The binder covers a largely aromatic surface of its target, a DUF4410 domain-containing protein from unclassified Hydrogenophaga. Loops rich in tryptophan and tyrosine form its center, with aliphatic and charged side chains around them.

Target sequence: MAVATLLLAAGCATETAPASMPAPKSGAISDITVRVEPTRLAPQAQGLPRVAKVEVSDIRQRVHSERTTIGGVSMGRIVIEPDELEIVRALVQAKADAALARLRPRSVPTIYVGVREFGVLTPATVLYWDVTAKVDLVLRVGGQDRVAAGAKTERTYWWPSEELVQGVTDEALRQVAAQAEKALAELLSGG

Starting minibinder, 63 residues: MVEILKKMLELDKEERREFIKDMWRIVKEKEGLEMSEEEFVKKALESFDKHYDEILEFVKRQQ

Structure prediction before any mutation:
């Protein structure tokens, strides 16, 4: 009885034989890294002097990014590099510098940026994951506010990969970059 | 979803393929997926093979 049970457990290990498979390797990589190059989001600022004054405040409610499955069970953290606030600072700085070079206002006002959301999550059902990136910024100049927001959801019916997470993040940031450009043109032209 | 991944780990290659075809039928019916069975099976198997070690480690942690 016990020998047969152990053989059945060893027989479960026979999944190595019919699939021509070696024993699975242990060595979990549960965390993934998303890398962002903010300069690629604002190519128009290449070569321009850094003249804009940008102040970033972190007002996020949730500061963690992670892959999850049903019931909110964590599949690992999503580490965003560089830090989210540095990404925002660099992006807004570049977009503002480009706007200032074009508009040439008499004075250079301080641009206040509130980061309301910056994260990636993977809500799941029994059938799929919705890999979702959201970035939401409030830009303020001289008492005037504008929102620059971006979001991307990509549904997957298979394991949510680093590439997929990277892709939704890149797209959300591309949308934010476009909206920040528009917002800064408006905020900086009036004065 | 842990149960689905656990099943995938238990099946051999041919059994996995058939299981994924069953998943495709459910997804097509419930979600209106436009992807063909052949493309779905290919992508699912590619993902499973590519992420095998990560999936195995995740399932082990749920025990």
């Amino acid at each position: 009885m016990a020998v047969a049970t152990l053989l059945l457990a060893a027989g479960c290990a026979t999944e190595t034989a019919p699939a021509s498979m070696p024993a699975p390797k242990s060595g979990a990589i549960s965390d993934i890294t998303v890398r962002v190059e903010p300069t690629r989001l604002a190519p128009q600022a290449q070569g321009l002097p850094r003249v804009a004054k940008v102040e970033v405040s972190d007002i996020r409610q949730r500061v963690h990014s992670e892959r999850t499955t049903i019931g909110g069970v964590s599949m690992g953290r999503i580490v965003i590099e560089p830090d989210e606030l540095e990404i925002v600072r660099a992006l807004v700085q570049a977009k503002a510098d480009a706007a200032l070079a074009r508009l040439r206002p008499r004075s250079v006002p301080t641009i206040y940026v509130g980061v309301r959301e910056f994260g990636v999550l993977t809500p799941a059902t029994v059938l799929y994951w919705d890999v979702t990136a959201k970035v939401d910024l409030v830009l303020r100049v001289g008492g005037q506010d504008r929102v620059a927001a971006g979001a991307k959801t990509e549904r997957t019916y298979w394991w949510p990969s680093e590439e997929l997470v990277q892709g939704v993040t890149d797209e959300a940031l591309r949308q934010v970059a476009a909206q920040a450009e528009k917002a800064l043109a408006e905020l900086l032209s009036g004065g | 979803m842990v149960e689905i991944l656990k099943k995938m780990l238990e099946l051999d290659k041919e059994e996995r393929r058939e299981f994924i075809k069953d998943m495709w039928r459910i997804v097509k019916e419930k979600e209106g997926l436009e992807m063909s069975e052949e493309e779905f099976v290919k992508k699912a198997l590619e993902s499973f093979d590519k992420h095998y070690d990560e999936i195995l480690e995740f399932v082990k942690r749920q025990q």

At the outset, binder helix 3 lies against target Trp158 and Trp159, helix 2 meets target Tyr128 and Tyr157, and the N-terminus touches target Leu127 through Trp129. All structures and effects described here are computed predictions, and real binding may differ. Each mutant makes two swaps in the baseline, the best binder so far.

## Mutant 1: Ser47Trp and Glu57Ile

Both swaps are in helix 3, where Ser47 rests on target Trp158 and Glu57 grazes target Ser26 and Ala28. The way I see it, the pair is a large loss for predicted binding. No reliable complex emerges. Tryptophan may be too bulky beside Trp158, but its effect cannot be separated from that of Glu57Ile.

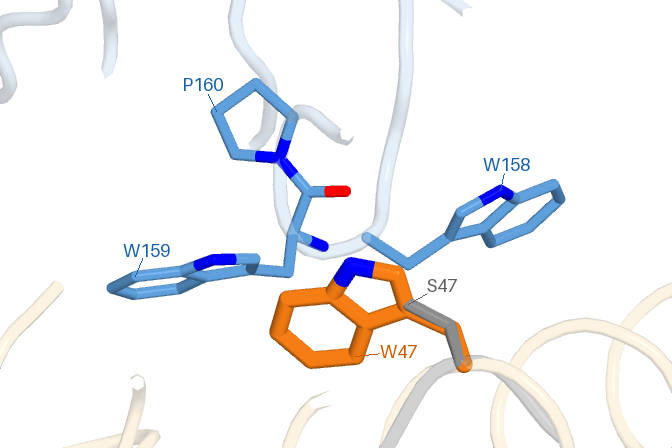
Ser47Trp overlaid on the earlier pose near target Trp158, Trp159 and Pro160, with the old side chain gray, the new one orange and target residues blue. Each close-up shows one of several predicted models, with close polar atoms joined by dashes; the text counts only contacts that most of the models share.

## Mutant 2: Glu31Leu and Leu56Phe

Glu31 in helix 2 touches target Tyr128 and forms a salt bridge with target Arg155, while Leu56 in helix 3 has no consistent partner. Carrying these swaps, the binder is predicted to bind about as well as the baseline, which stays. The pose shifts, with Leu31 against target Leu127 and Tyr128, and Phe56 against target Ala23 and Pro24. New hydrophobic contact may offset the missing salt bridge.

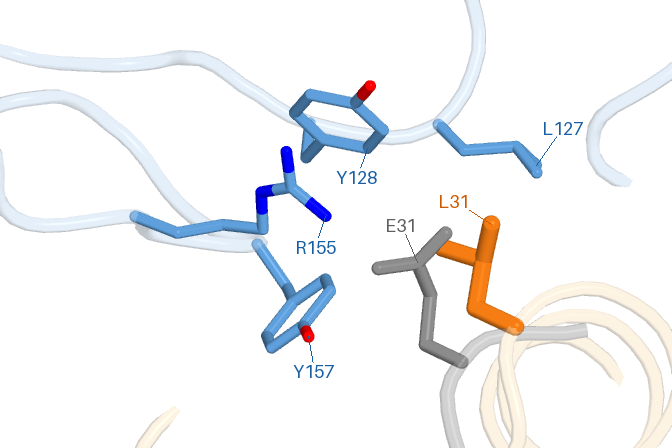
Glu31Leu with target Leu127, Tyr128, Arg155 and Tyr157.

## Mutant 3: Glu31Gln and Phe40Leu

These swaps neutralize the partner of target Arg155 and remove a helix 3 ring that lies against target Tyr157 and Trp158. With both in place, expected binding falls sharply. The binder cannot be placed with confidence, perhaps because a charge pair and aromatic packing weaken together.

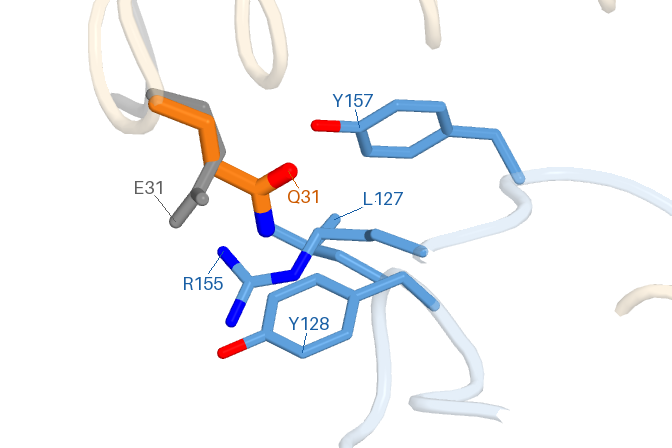
Glu31Gln overlaid on the earlier pose near target Tyr128 and Arg155.

## Mutant 4: Tyr52Leu and Phe58Gln

In helix 3, Tyr52 makes no lasting contact, whereas Phe58 nestles among target Thr69, Val73, Met75 and Trp159. The predicted verdict on this mutant: an impaired binder. Leu52 also lacks a partner, and Gln58 keeps only Met75 and Trp159. A polar amide probably fills this greasy patch less well than a phenyl ring.

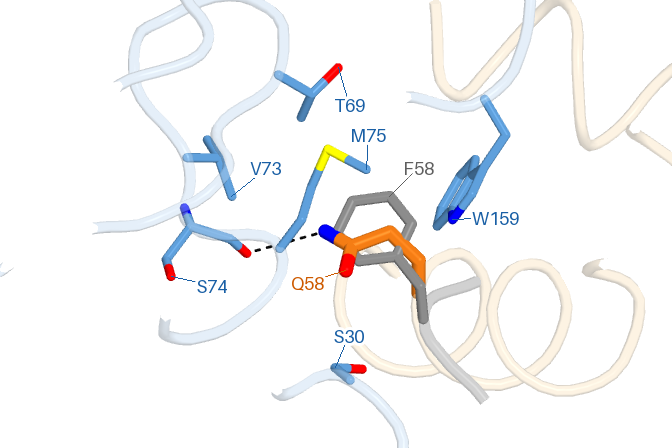
Phe58Gln with target Thr69, Val73, Met75 and Trp159.

## Mutant 5: Val27Ile and Glu34Asp

Val27 in helix 2 touches target Tyr157, and Glu34 in the following loop has no regular contact. The swaps are likely neutral for modelled binding, and neither is kept. Ile27 also reaches target Leu127, while Asp34 stays free. Both preserve the original chemistry, which may explain the indifference.

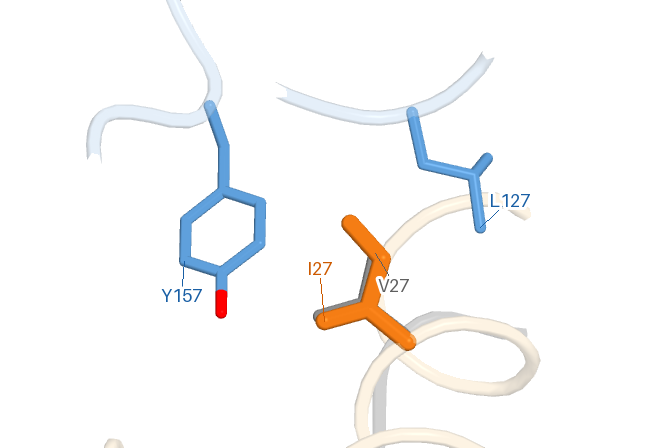
Val27Ile with target Leu127 and Tyr157.

## Mutant 6: His51Tyr and Tyr52Phe

His51 in helix 3 leans on target Trp159, next to the binder's unengaged Tyr52. As I read the prediction, this pair is a gain for binding, and it becomes the baseline. Tyr51 spans target Trp159 and Ser161, while Phe52 remains unengaged. Elsewhere, binder Ala44 meets target Trp158, and binder Glu57 hydrogen-bonds to the backbone of target Ala28 and Ile29. The larger ring at 51 may seat the helix better, though either swap could contribute.

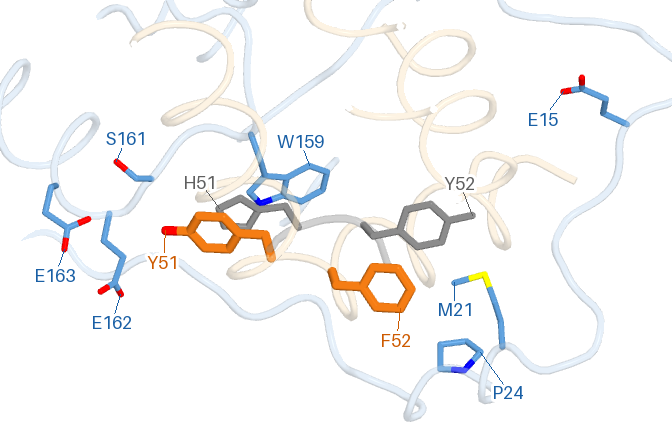
His51Tyr and Tyr52Phe with target Met21, Pro24, Trp159 and Ser161.

## Mutant 7: Glu31Ser and Glu57Ser

Glu31 is the partner of target Arg155, and Glu57 now holds the target backbone at Ala28 and Ile29. Carrying two serines instead, the binder is expected to be far weaker than the baseline. No dependable pose results. Serine is uncharged and probably too short to replace either interaction.

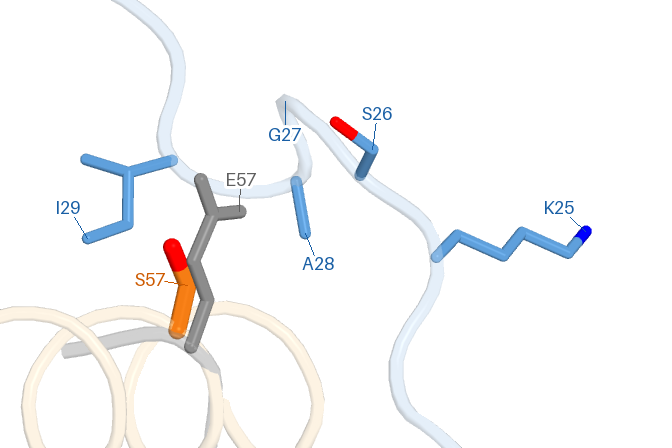
Glu57Ser overlaid on the earlier pose near target Gly27, Ala28 and Ile29.

## Mutant 8: Leu9Lys and Gln62Lys

Leu9 in helix 1 only brushes target Pro18 and Met21, as Gln62 in helix 3 does target Val73. With the lysines in place, predicted binding drops steeply. The binder's placement becomes uncertain, which such faint contacts do not explain. Lys9 might disturb the binder's own hydrophobic packing.

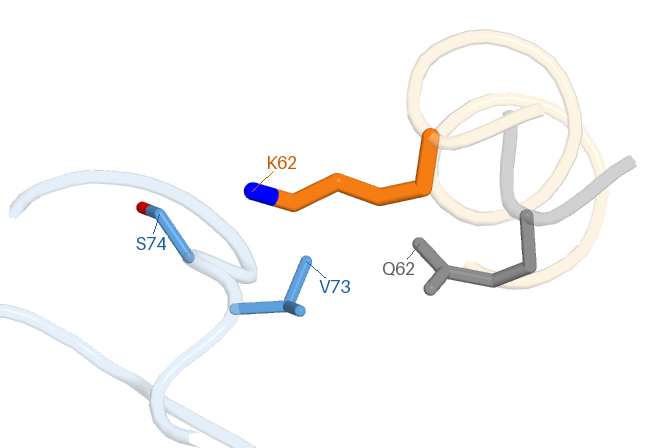
Gln62Lys overlaid on the earlier pose near target Val73 and Ser74.

## Mutant 9: Lys7Gln and Ile26His

Lys7 in helix 1 hydrogen-bonds to the backbone of target Ala10, and Ile26 in helix 2 touches target Leu6. The computed verdict: a severely impaired binder. Gln7 has no stable partner, His26 meets target Leu127 instead, and binder Ala44 leaves target Trp158. Losing hold of the target's N-terminal region is a plausible cause.

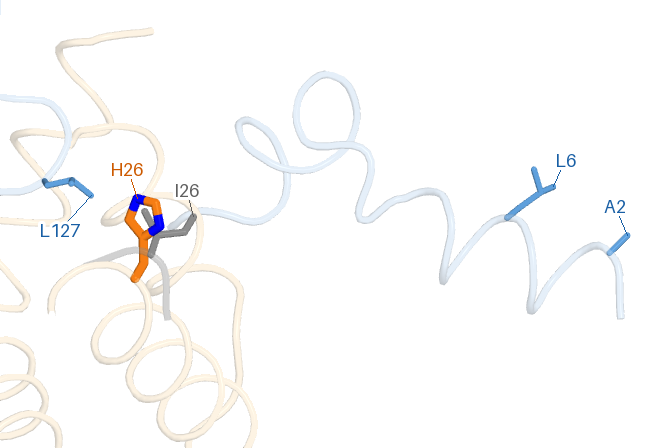
Ile26His with target Ala2, Leu6 and Leu127.

## Mutant 10: Val2Tyr and Glu54Gln

Val2 in helix 1 touches target Thr69, and Glu54 in helix 3 lies against target Ile29 and Trp159. Relative to the baseline, the pair is predicted to benefit binding, and both swaps carry forward. Tyr2 now meets target Thr14, while Gln54 keeps the same neighbors. Tyrosine's reach or the removal of charge beside hydrophobic residues could be responsible.

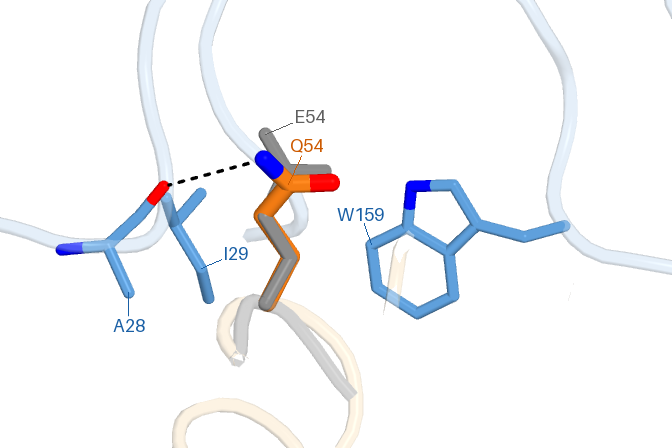
Glu54Gln with target Ala28, Ile29 and Trp159, the earlier binder overlaid on the mutant's pose.

## Mutant 11: Ala44Ser and Phe58Tyr

Each swap adds a hydroxyl to helix 3, where Ala44 touches target Trp158 and Phe58 touches target Val73, Met75 and Trp159. To my eye, the pair is a loss for modelled binding. Ser44 hydrogen-bonds to Trp158, but Tyr58 loses Val73, and binder Ile26 trades target Val3 for Leu127. The hydrophobic patch around position 58 may accommodate a hydroxyl poorly.

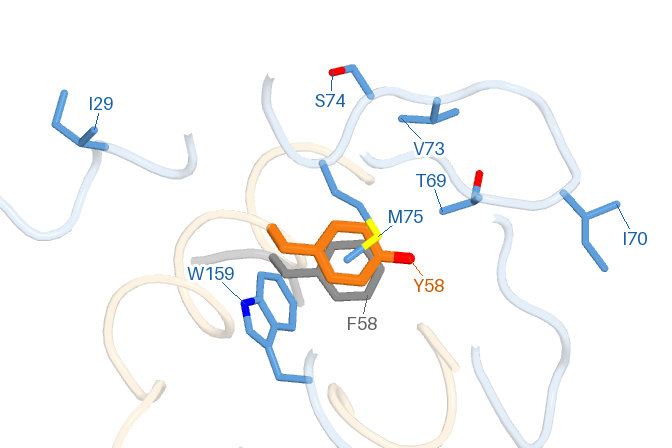
Phe58Tyr with target Val73, Met75 and Trp159.

## Mutant 12: Tyr2Thr and Tyr51His

Tyr2 rests on target Thr14, and Tyr51 on target Trp159 and Ser161. With these smaller residues, the binder is predicted to be weaker than the baseline. His51 keeps both partners, but Thr2 disengages, the pose shifts, and binder Met1 loses its backbone hydrogen bonds to target Thr125 and Val126. One or both tyrosines may help hold the N-terminus in register.

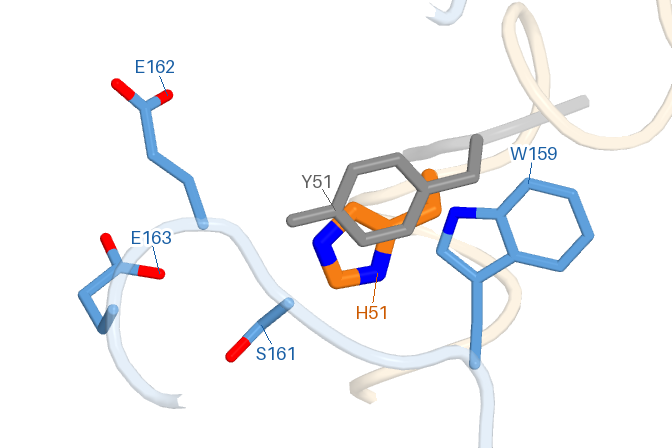
Tyr51His with target Trp159, Ser161, Glu162 and Glu163.

## Mutant 13: Ala44Ser and Ser47Asn

Both original residues face target Trp158 from helix 3. With the swaps in place, computed binding stays about level, and the baseline stands. Ser44 hydrogen-bonds to Trp158, while Asn47 touches that residue and target Trp159, bonding to the latter's backbone. The new bonds may only repay the cost of displacing water. Tolerance of Ser44 here points toward Phe58Tyr as the problem in mutant 11.

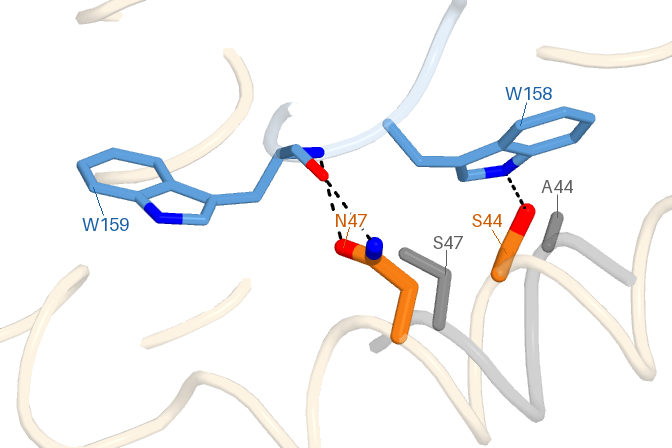
Ser47Asn and Ala44Ser with target Trp158 and Trp159.

## Mutant 14: Met1Phe and Tyr51Met

Met1 pairs its backbone with target Thr125 and Val126 and lies along target Val126 through Trp129, while Tyr51 covers target Trp159 and Ser161. The verdict from prediction: a greatly impaired binder. There is no trustworthy pose to inspect. A rigid ring may not fit where flexible methionine does, and losing the ring at 51 may also hurt.

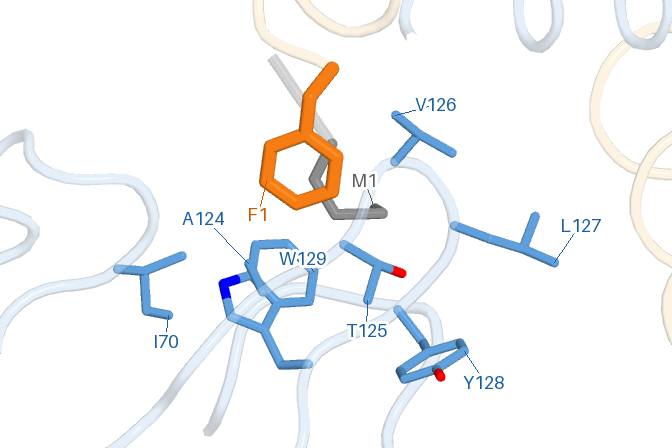
Met1Phe overlaid on the earlier pose near target Ile70 and Ala124 through Trp129.

## Mutant 15: Met1Leu and Leu5Met

Met1 holds the same target segment, and Leu5 in helix 1 bridges target Trp129 and Trp159. The swaps are expected to be highly detrimental to binding relative to the baseline. No convincing complex forms. Since both residues remain hydrophobic, side-chain shape probably matters at one or both positions.

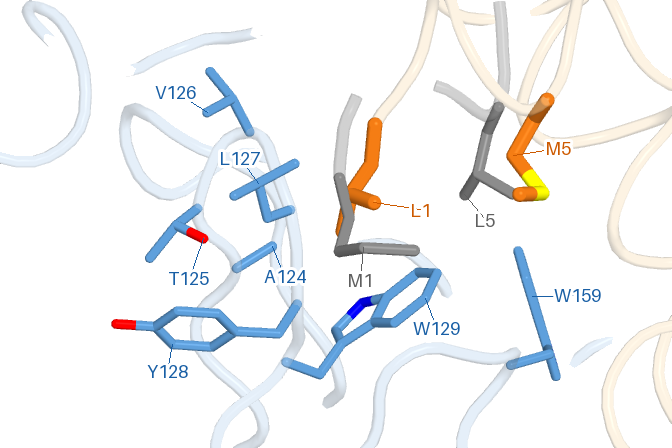
Met1Leu and Leu5Met with target Ala124 through Trp129 and Trp159.

## What the predictions favor

The best design is mutant 10, which carries Val2Tyr, His51Tyr, Tyr52Phe and Glu54Gln. It has a confidently modelled interface and is predicted to bind far better than the start.

Final sequence: MYEILKKMLELDKEERREFIKDMWRIVKEKEGLEMSEEEFVKKALESFDKYFDQILEFVKRQQ

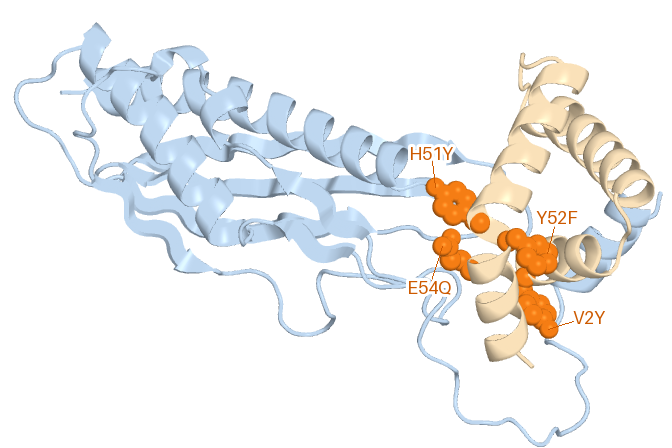
The whole final complex, with the target pale blue, the binder pale orange and side chains that differ from the start as orange spheres.

The predictions favor a binder that surrounds target Tyr157, Trp158 and Trp159 with aromatic and aliphatic side chains: Phe40, Tyr51 and Phe58, supported by Leu5, Val27 and Ile55. They also favor binder Met1 paired with the target backbone, and Ile26 against the target's N-terminal helix. At the edges, binder Glu57 bonds to the target backbone and Glu31 pairs with target Arg155, although leucine at 31 is tolerated alongside Leu56Phe. Binder Tyr2 and Gln54 are favored together, as are Tyr51 and Phe52.

Because every swap comes paired, individual warnings are inferences. The predictions argue against polar groups at binder position 58, great bulk at 47, reshaping 1 and 5, shortening both edge glutamates, and placing lysines at 9 and 62. Extra hydrogen bonds at 44 and 47 bring no expected gain, so close hydrophobic fit around the target's tryptophans appears the better priority.